# Nanobody substitutions against a Patescibacteria peptidase A2 domain protein

The target is a peptidase A2 domain-containing protein from the Patescibacteria group.

Target sequence: MQHNTYPYFHLQENIYKPWIEVRLGSPLTHKVLPHPVVALIDSGADVCFCSDALASYLGVASTKKNVKKEKFTAANNQIFTAYKINLRLYACGREYICPFFICSELPHETPIILGQKGFFTNHKILFDFPNKLMEIDTL

Starting nanobody, numbered sequentially along the chain: DVQLVESGGGLVQPGGSLRLSCAASESLFEFYIYAWYRQGPGEQRELVAVIASDGLTNYADSVKGRFTISRDNAKNMVYLLMSNLRPEDTAVYYCNRYWSDPWGQGTQVTVSS

This is the structural model for those sequences.
């Protein structure tokens, strides 16, 4: 079990974001993002999401024709579809095979959303906003 | 892989302005957070300004109101517009992805009469 502490991202005056930097890879193509990208830790998301552009870089966007589409409801009650792909998530000092849903119109400010199934199922997270810190334990 | 090339430094008088540029040849530029840092003579490197992928920014207190960070995702460029320059702004300025190694050569800014 590993314990890690991450600061909230401090932006413009009093804006603090629960962001961590992660990498993604594909066990199918063996491609890995060349540098970490930010991911939103989102307890309100049922699953993990990844933008179509990152999936294309990893060489897995072309497989979406052969994968099952699933429907999701955004916070504004709009319904969108996404494809499930297993990716290698490099986060919190470890790497895991994590299900990601690839969405061409990701409705969030980050290209990666770390949701309950796939991220929170493998981590205990304390959001300590008064101290602007997140404490993350890998299970 | 990826190269971050800083340019636009030079010698300038107090009260003057310079615009630093950072060219990034990377395909995922739009998803990265970029920052400008500086290191003065005998000093540790310090964060000057940061710009997130969505365009939100933050600044060190010493440069607020005088410096402006911006980005052009179509051109893979990050900029630092420095105004009302002071002798204490003299430093080598570095552009990098936030919390990344390695560092480039930087660009020298010298503020002197």
């Amino acid at each position: 079990m590993q314990h890690n502490t991450y600061p909230y991202f401090h932006l413009q005056e009093n804006i603090y974001k629960p962001w961590i930097e992660v990498r993604l890879g594909s066990p199918l193509t063996h491609k890995v993002l060349p540098h970490p990208v930010v991911a939103l830790i989102d307890s309100g998301a049922d699953v993990c999401f990844c933008s179509d552009a990152l999936a294309s870089y990893l060489g897995v966007a072309s497989t979406k024709k052969n994968v099952k589409k699933e429907k999701f409801t955004a916070a504004n009650n709009q319904i969108f579809t996404a494809y499930k792909i297993n990716l290698r998530l490099y986060a919190c000092g470890r790497e895991y095979i994590c299900p990601f849903f690839i969405c061409s119109e990701l409705p969030h400010e980050t290209p990666i959303i770390l949701g309950q199934k796939g991220f929170f199922t493998n981590h205990k997270i304390l959001f300590d906003f008064p101290n602007k810190l997140m404490e993350i334990d890998t299970l | 892989d990826v190269q971050l090339v800083e340019s636009g430094g030079g010698l300038v008088q107090p009260g003057g302005s310079l615009r630093l540029s950072c060219a990034a040849s990377e395909s995922l530029f739009e998803f990265y957070i970029y920052a400008w840092y500086r290191q003065g003579p005998g000093e540790q490197r310090e964060l000057v300004a940061v710009i997130a992928s969505d365009g939100l920014t933050n600044y060190a207190d010493s440069v607020k109101g005088r410096f402006t960070i911006s980005r052009d995702n179509a051109k893979n460029m990050v900029y630092l517009l420095m105004s009302n320059l002071r002798p204490e702004d003299t430093a080598v300025y570095y552009c990098n992805r936030y919390w990344s190694d390695p560092w480039g050569q930087g660009t020298q800014v010298t503020v002197s009469s």

All structures and binding changes here are computed predictions, not measurements.

## T57H

T57H is predicted to strengthen binding. In the nanobody's CDR2, the backbone at position 57 stays hydrogen-bonded to the backbone of target Q12. Histidine also lays its ring against Q12, and that added surface probably explains the gain. This becomes the parent sequence.

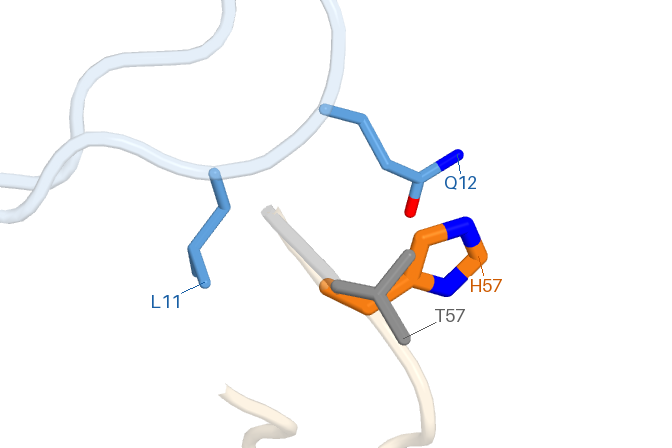
T57H beside target L11 and Q12, with the old side chain in gray, the new one in orange and target residues in blue. Throughout, dashed lines are the polar contacts of just the one model drawn; a bond that most other predictions lack is treated as absent in the text.

## Y32M

With Y32M, computed binding goes down sharply. The CDR1 tyrosine rests against target H35 and V37, whereas the methionine design cannot be placed reliably on the target. A flexible chain may be a poor replacement for a broad, rigid ring.

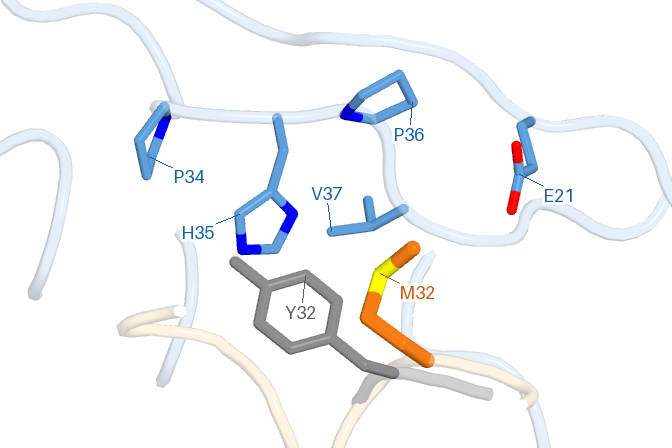
Y32M near target H35, P36 and V37.

## I33L + D54G

This pair is predicted to bind better. In CDR1, leucine keeps isoleucine's contacts with target F9 and V38 but gives up W19. In CDR2, glycine replaces an acid that lay against the acidic target E109, and forms a backbone hydrogen bond to it. Nearby, nanobody S53 gains a hydrogen bond to the target's H108 backbone, while nanobody A52 loses target L11.

Relief of charge repulsion is a plausible reason, though neither substitution can take the credit alone. Both join the parent sequence.

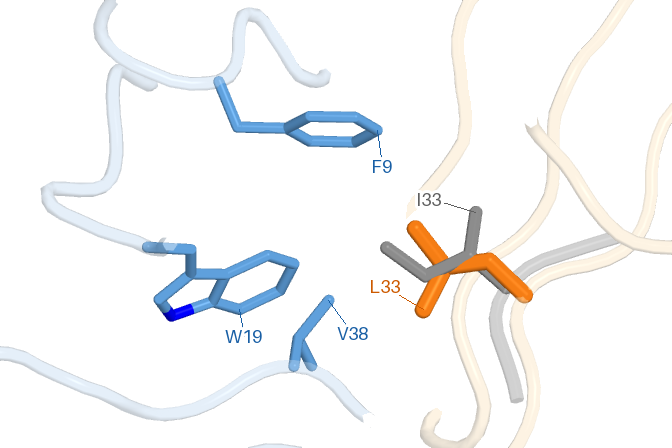
I33L with target F9, W19 and V38.

## L28Q

L28Q is predicted to bind far more weakly. This CDR1 leucine sits against L54 and Y57 on a target helix, and with glutamine no dependable complex emerges. The greasy patch probably offers little to a polar amide.

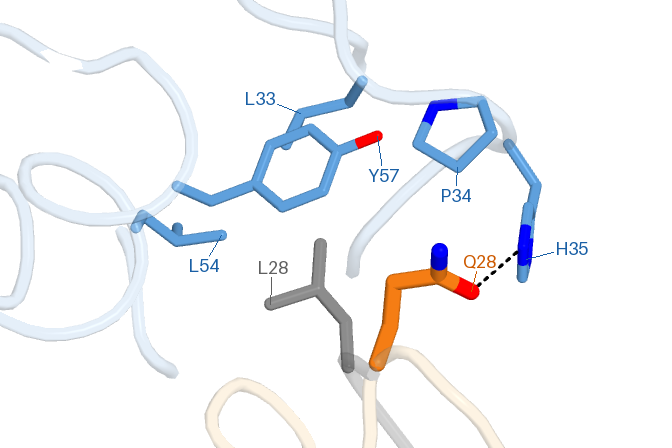
L28Q near target L54 and Y57.

## F31Y + N58L

Together, F31Y and N58L are predicted to weaken binding severely, leaving the nanobody's placement uncertain. F31 in CDR1 normally meets the nonpolar target residues A53, L54 and P111, where a hydroxyl could be unwelcome. N58 in CDR2 touches target L11 and hydrogen-bonds to the H10 backbone, a bond leucine's side chain cannot make. Either change could be responsible.

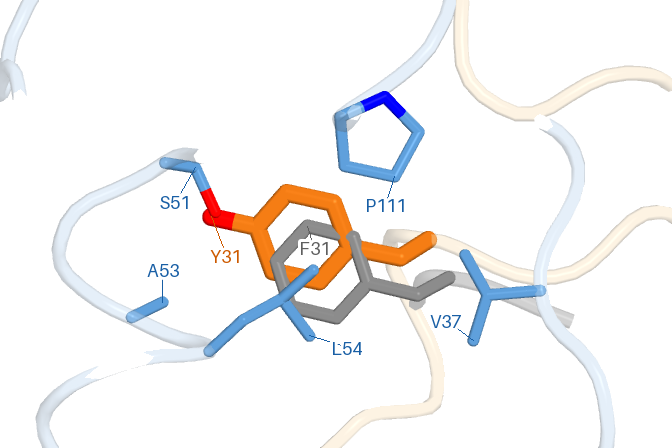
F31Y among target A53, L54 and P111.

## L56I + R97P

Computed binding goes down with L56I + R97P. In CDR2, isoleucine keeps target L11 and picks up Q12, but loses leucine's contact and backbone hydrogen bond with E109. In CDR3, proline still touches target H35 without arginine's hydrogen bond. Nanobody V2 newly reaches target P34 and H35, and nanobody Y98 reaches E21, apparently without making up for the losses.

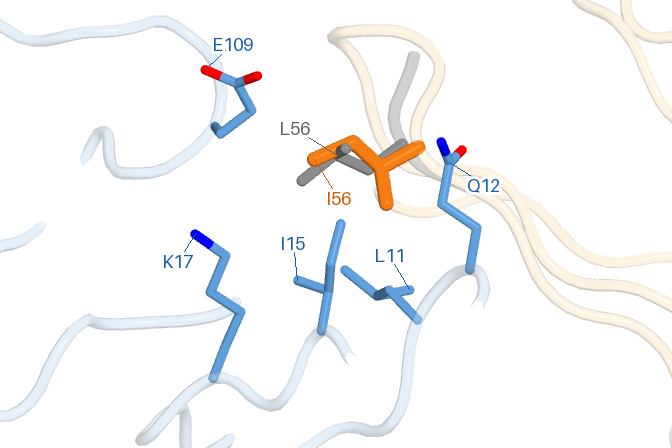
L56I with target L11, Q12 and E109.

## S53G

The S53G design is predicted to bind more tightly. That is surprising, because this CDR2 serine hydrogen-bonds to the target's H108 backbone and glycine only grazes H108 and E109. The gains appear elsewhere: nanobody V50 meets target F9, L56 meets target W19, and W99 meets target I20. Glycine may let the loop relax so that the nanobody settles closer to these hydrophobic residues. S53G is carried forward.

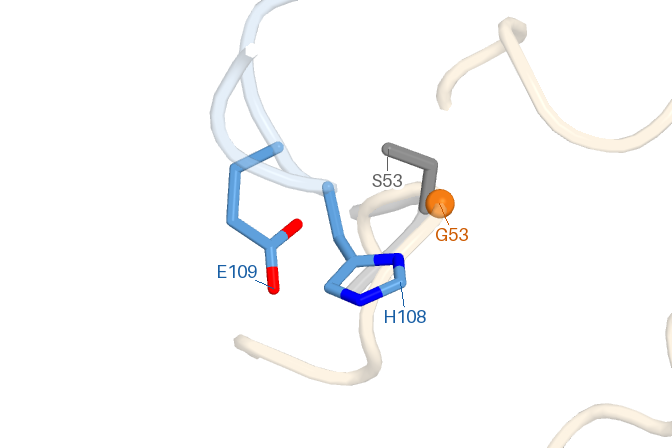
S53G beside target H108 and E109.

## L56D + D101E

This design is predicted to bind much worse. Aspartate at nanobody position 56 keeps target L11 and the backbone hydrogen bond to E109, but loses W19 and brings a negative charge close to E109. Nanobody N58 gains a hydrogen bond to target H10, while W99 loses target I20 and V38. Position 101 in CDR3 has no lasting target contact with either acid, so L56D is the likelier cause, though it is not isolated.

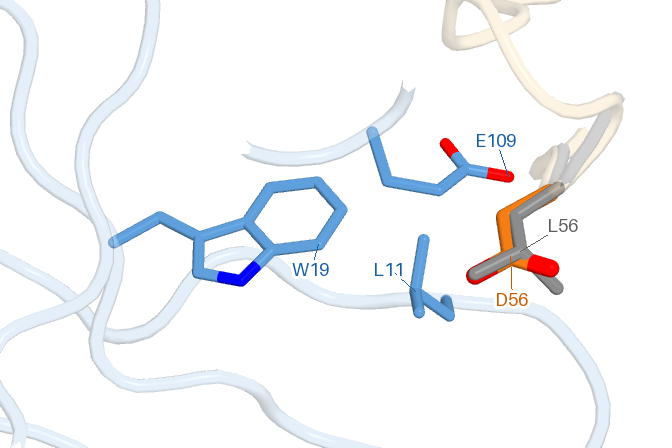
L56D with target L11, W19 and E109.

## L56I

On its own, L56I is predicted to weaken binding. In the current parent sequence, isoleucine preserves the contacts with target L11 and E109, including the backbone hydrogen bond, but misses W19. The two side chains are equally large and similarly greasy, so shape seems to matter: leucine branches farther from the backbone, which may help it reach the tryptophan.

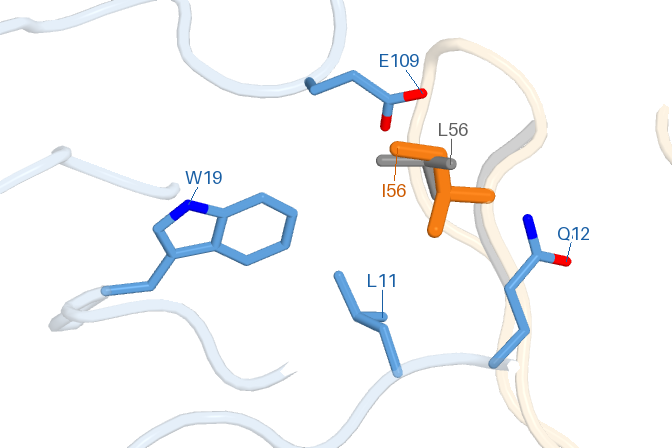
L56I alone, with target L11, Q12, W19 and E109.

## L28Y + L33P

Computed binding falls steeply with L28Y + L33P. Tyrosine keeps target L54 and Y57 and extends to the target's L33 and P34, while proline still touches target F9 and V38. Nanobody W99 gains target F9 but loses I20, and nanobody L56 loses W19. These contacts hardly explain so large a drop. Proline may strain the backbone, or the bulkier tyrosine may shift the fit.

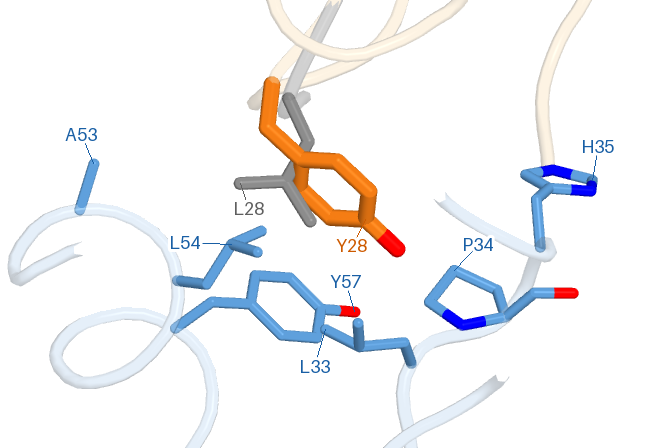
L28Y near target L33, P34, L54 and Y57.

## R97S

R97S is predicted to bind more weakly. Arginine lies along target H35 and hydrogen-bonds to it, whereas the short serine scarcely reaches it. Nanobody V2 gains contact with H35 and W99 hydrogen-bonds to target E21, but the L56 contact with target W19 and the W99 contact with target I20 disappear. Like the earlier proline, serine suggests that arginine's reach and polar tip are useful.

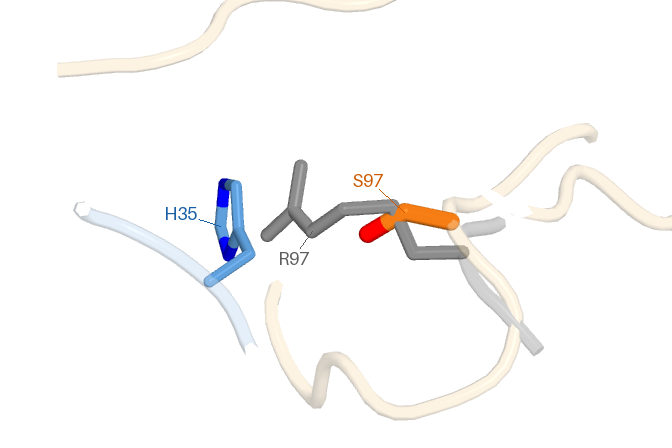
R97S beside target H35.

## S27F

S27F leaves computed binding about the same. This CDR1 serine only brushes target Y57, and phenylalanine makes fuller contact with it. The extra contact, probably at the rim of the interface, brings no clear benefit, so the parent sequence keeps serine.

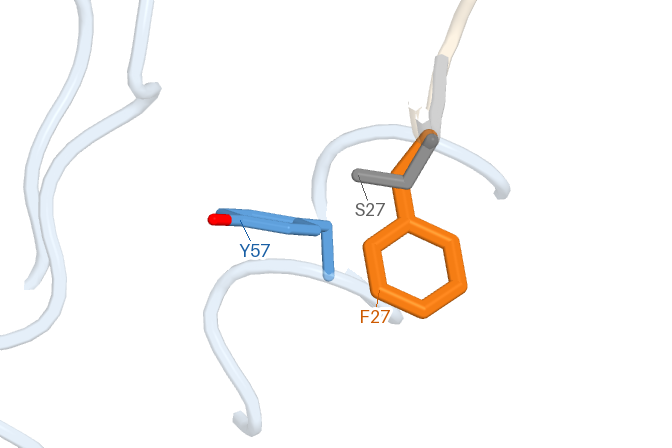
S27F beside target Y57.

## F31V

The F31V design is predicted to bind worse. Valine keeps target L54 and P111 and trades A53 for V37. Nanobody L33 gains target W19, but L56 loses it, and nanobody W99 loses target I20 and V38. The smaller side chain probably fills this nonpolar site less well, shifting the rest of the interface.

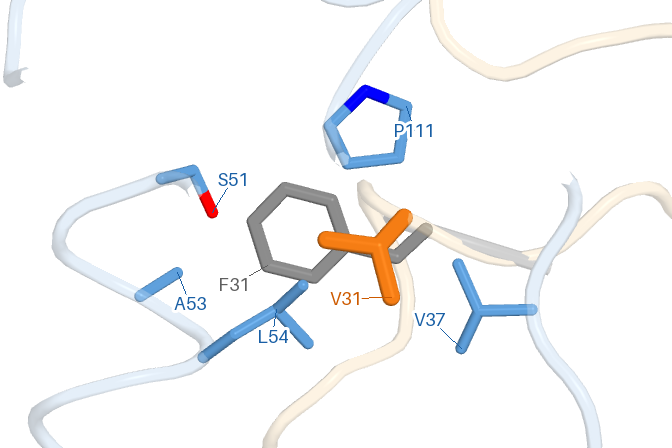
F31V among target V37, A53, L54 and P111.

## L33S

L33S is predicted to weaken binding greatly, and the model finds no convincing arrangement for the complex. The nanobody's leucine covers F9 and V38 on the target's strands. Serine is probably too small and polar for that job.

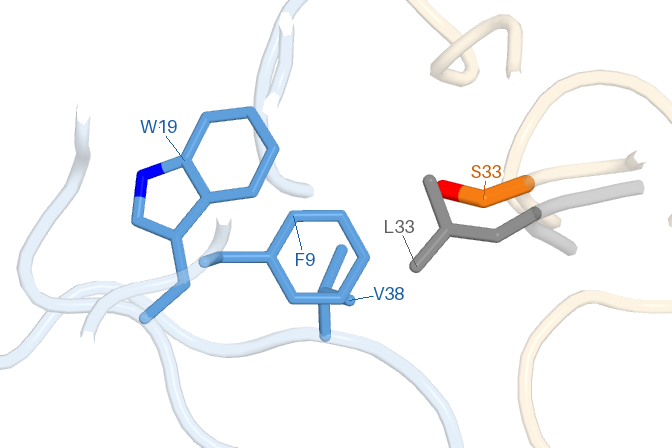
L33S with target F9, W19 and V38.

## G55Y

With G55Y, computed binding goes down a long way. The CDR2 glycine's backbone hydrogen-bonds to target E109, while tyrosine holds no consistent target contact. Nanobody W99 also loses target I20. The loop may need a backbone shape that glycine adopts most easily.

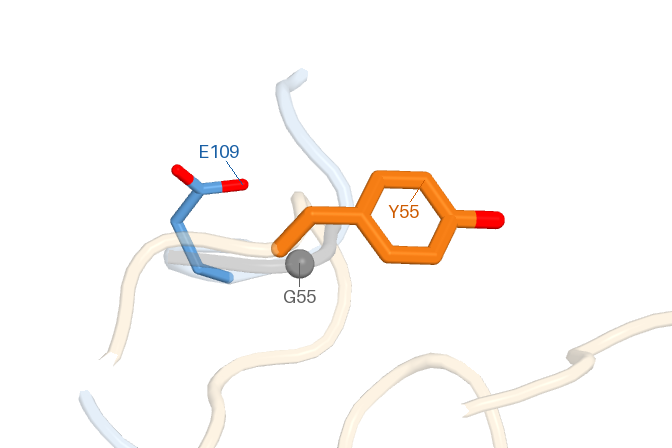
G55Y beside target E109.

## G54E

G54E is predicted to bind much more weakly. Glutamate touches target E109 but loses glycine's backbone hydrogen bond to it, as does the neighboring G55. Nanobody V50 loses target F9, and L56 loses target W19. Adding a side chain, especially an acid beside E109, probably disturbs the loop, which fits the predicted gain when D54G was introduced alongside I33L.

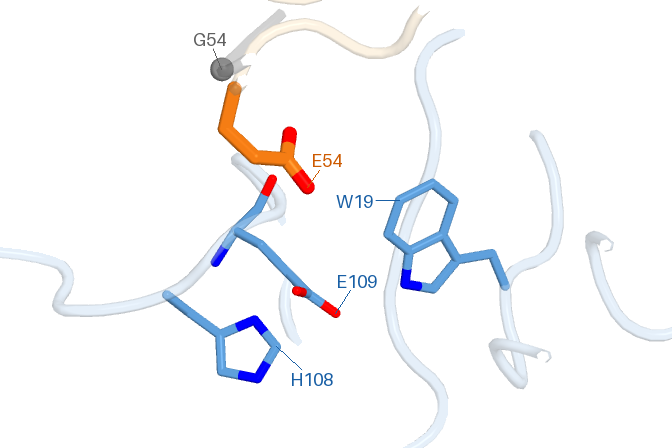
G54E with target W19, H108 and E109.

## A52K

A52K is predicted to bind far worse. This small CDR2 residue sits against target W19, and the lysine design has no trustworthy binding geometry. A long, charged side chain probably finds neither room nor a suitable partner against the ring.

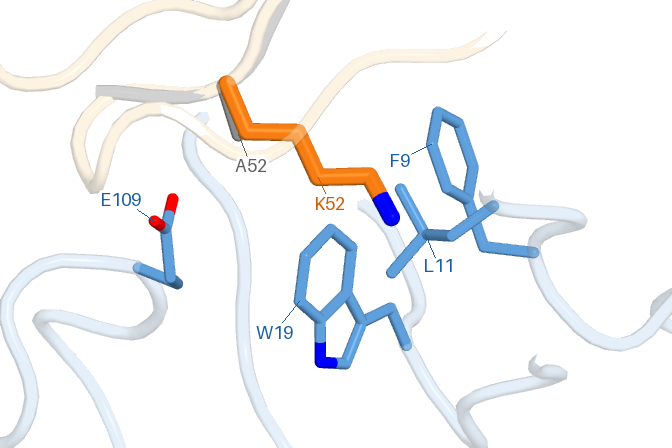
A52K laid onto the earlier design's pose, with target F9, L11, W19 and E109.

## The final design

The best design carries I33L + S53G + D54G + T57H. It is predicted to bind far better than the starting nanobody, with moderate confidence in the modelled interface.

Final sequence: DVQLVESGGGLVQPGGSLRLSCAASESLFEFYLYAWYRQGPGEQRELVAVIAGGGLHNYADSVKGRFTISRDNAKNMVYLLMSNLRPEDTAVYYCNRYWSDPWGQGTQVTVSS

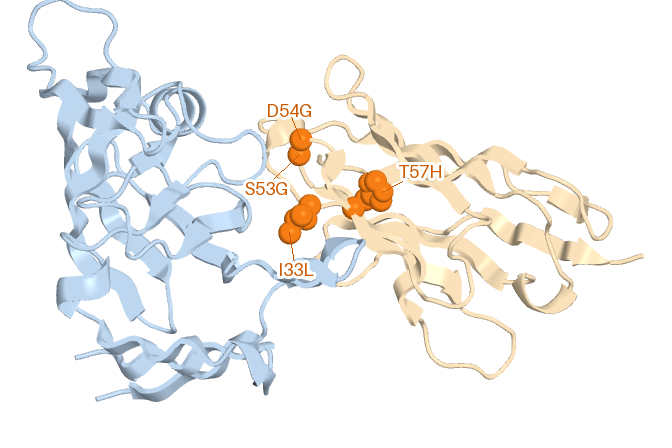
The final complex, with the target in pale blue, the nanobody in pale orange and side chains that differ from the start as orange spheres.

## What this target wants

The predictions favor well-fitted hydrophobic side chains across much of the interface. In CDR1, that means L28 and F31 against the target helix around L54, an aromatic Y32 against target H35 and V37, and L33 over target F9 and V38. In CDR2, they favor a small A52 against target W19 and a leucine at 56 spanning target L11 and W19. Nanobody V50, Y98 and W99 add further contacts, though they were never varied.

Beside target E109, the predictions favor glycines at nanobody positions 53 to 55, with the backbone of 54 to 56 supplying hydrogen bonds. They also favor H57 against target Q12 and a long, hydrogen-bonding R97 against target H35. Nanobody N58 bonds to the target's H10 backbone, but its importance was not tested alone.

The changes to avoid, by these predictions, are acids near target E109, bulk in the glycine stretch, and polar, charged or undersized replacements at the hydrophobic contacts.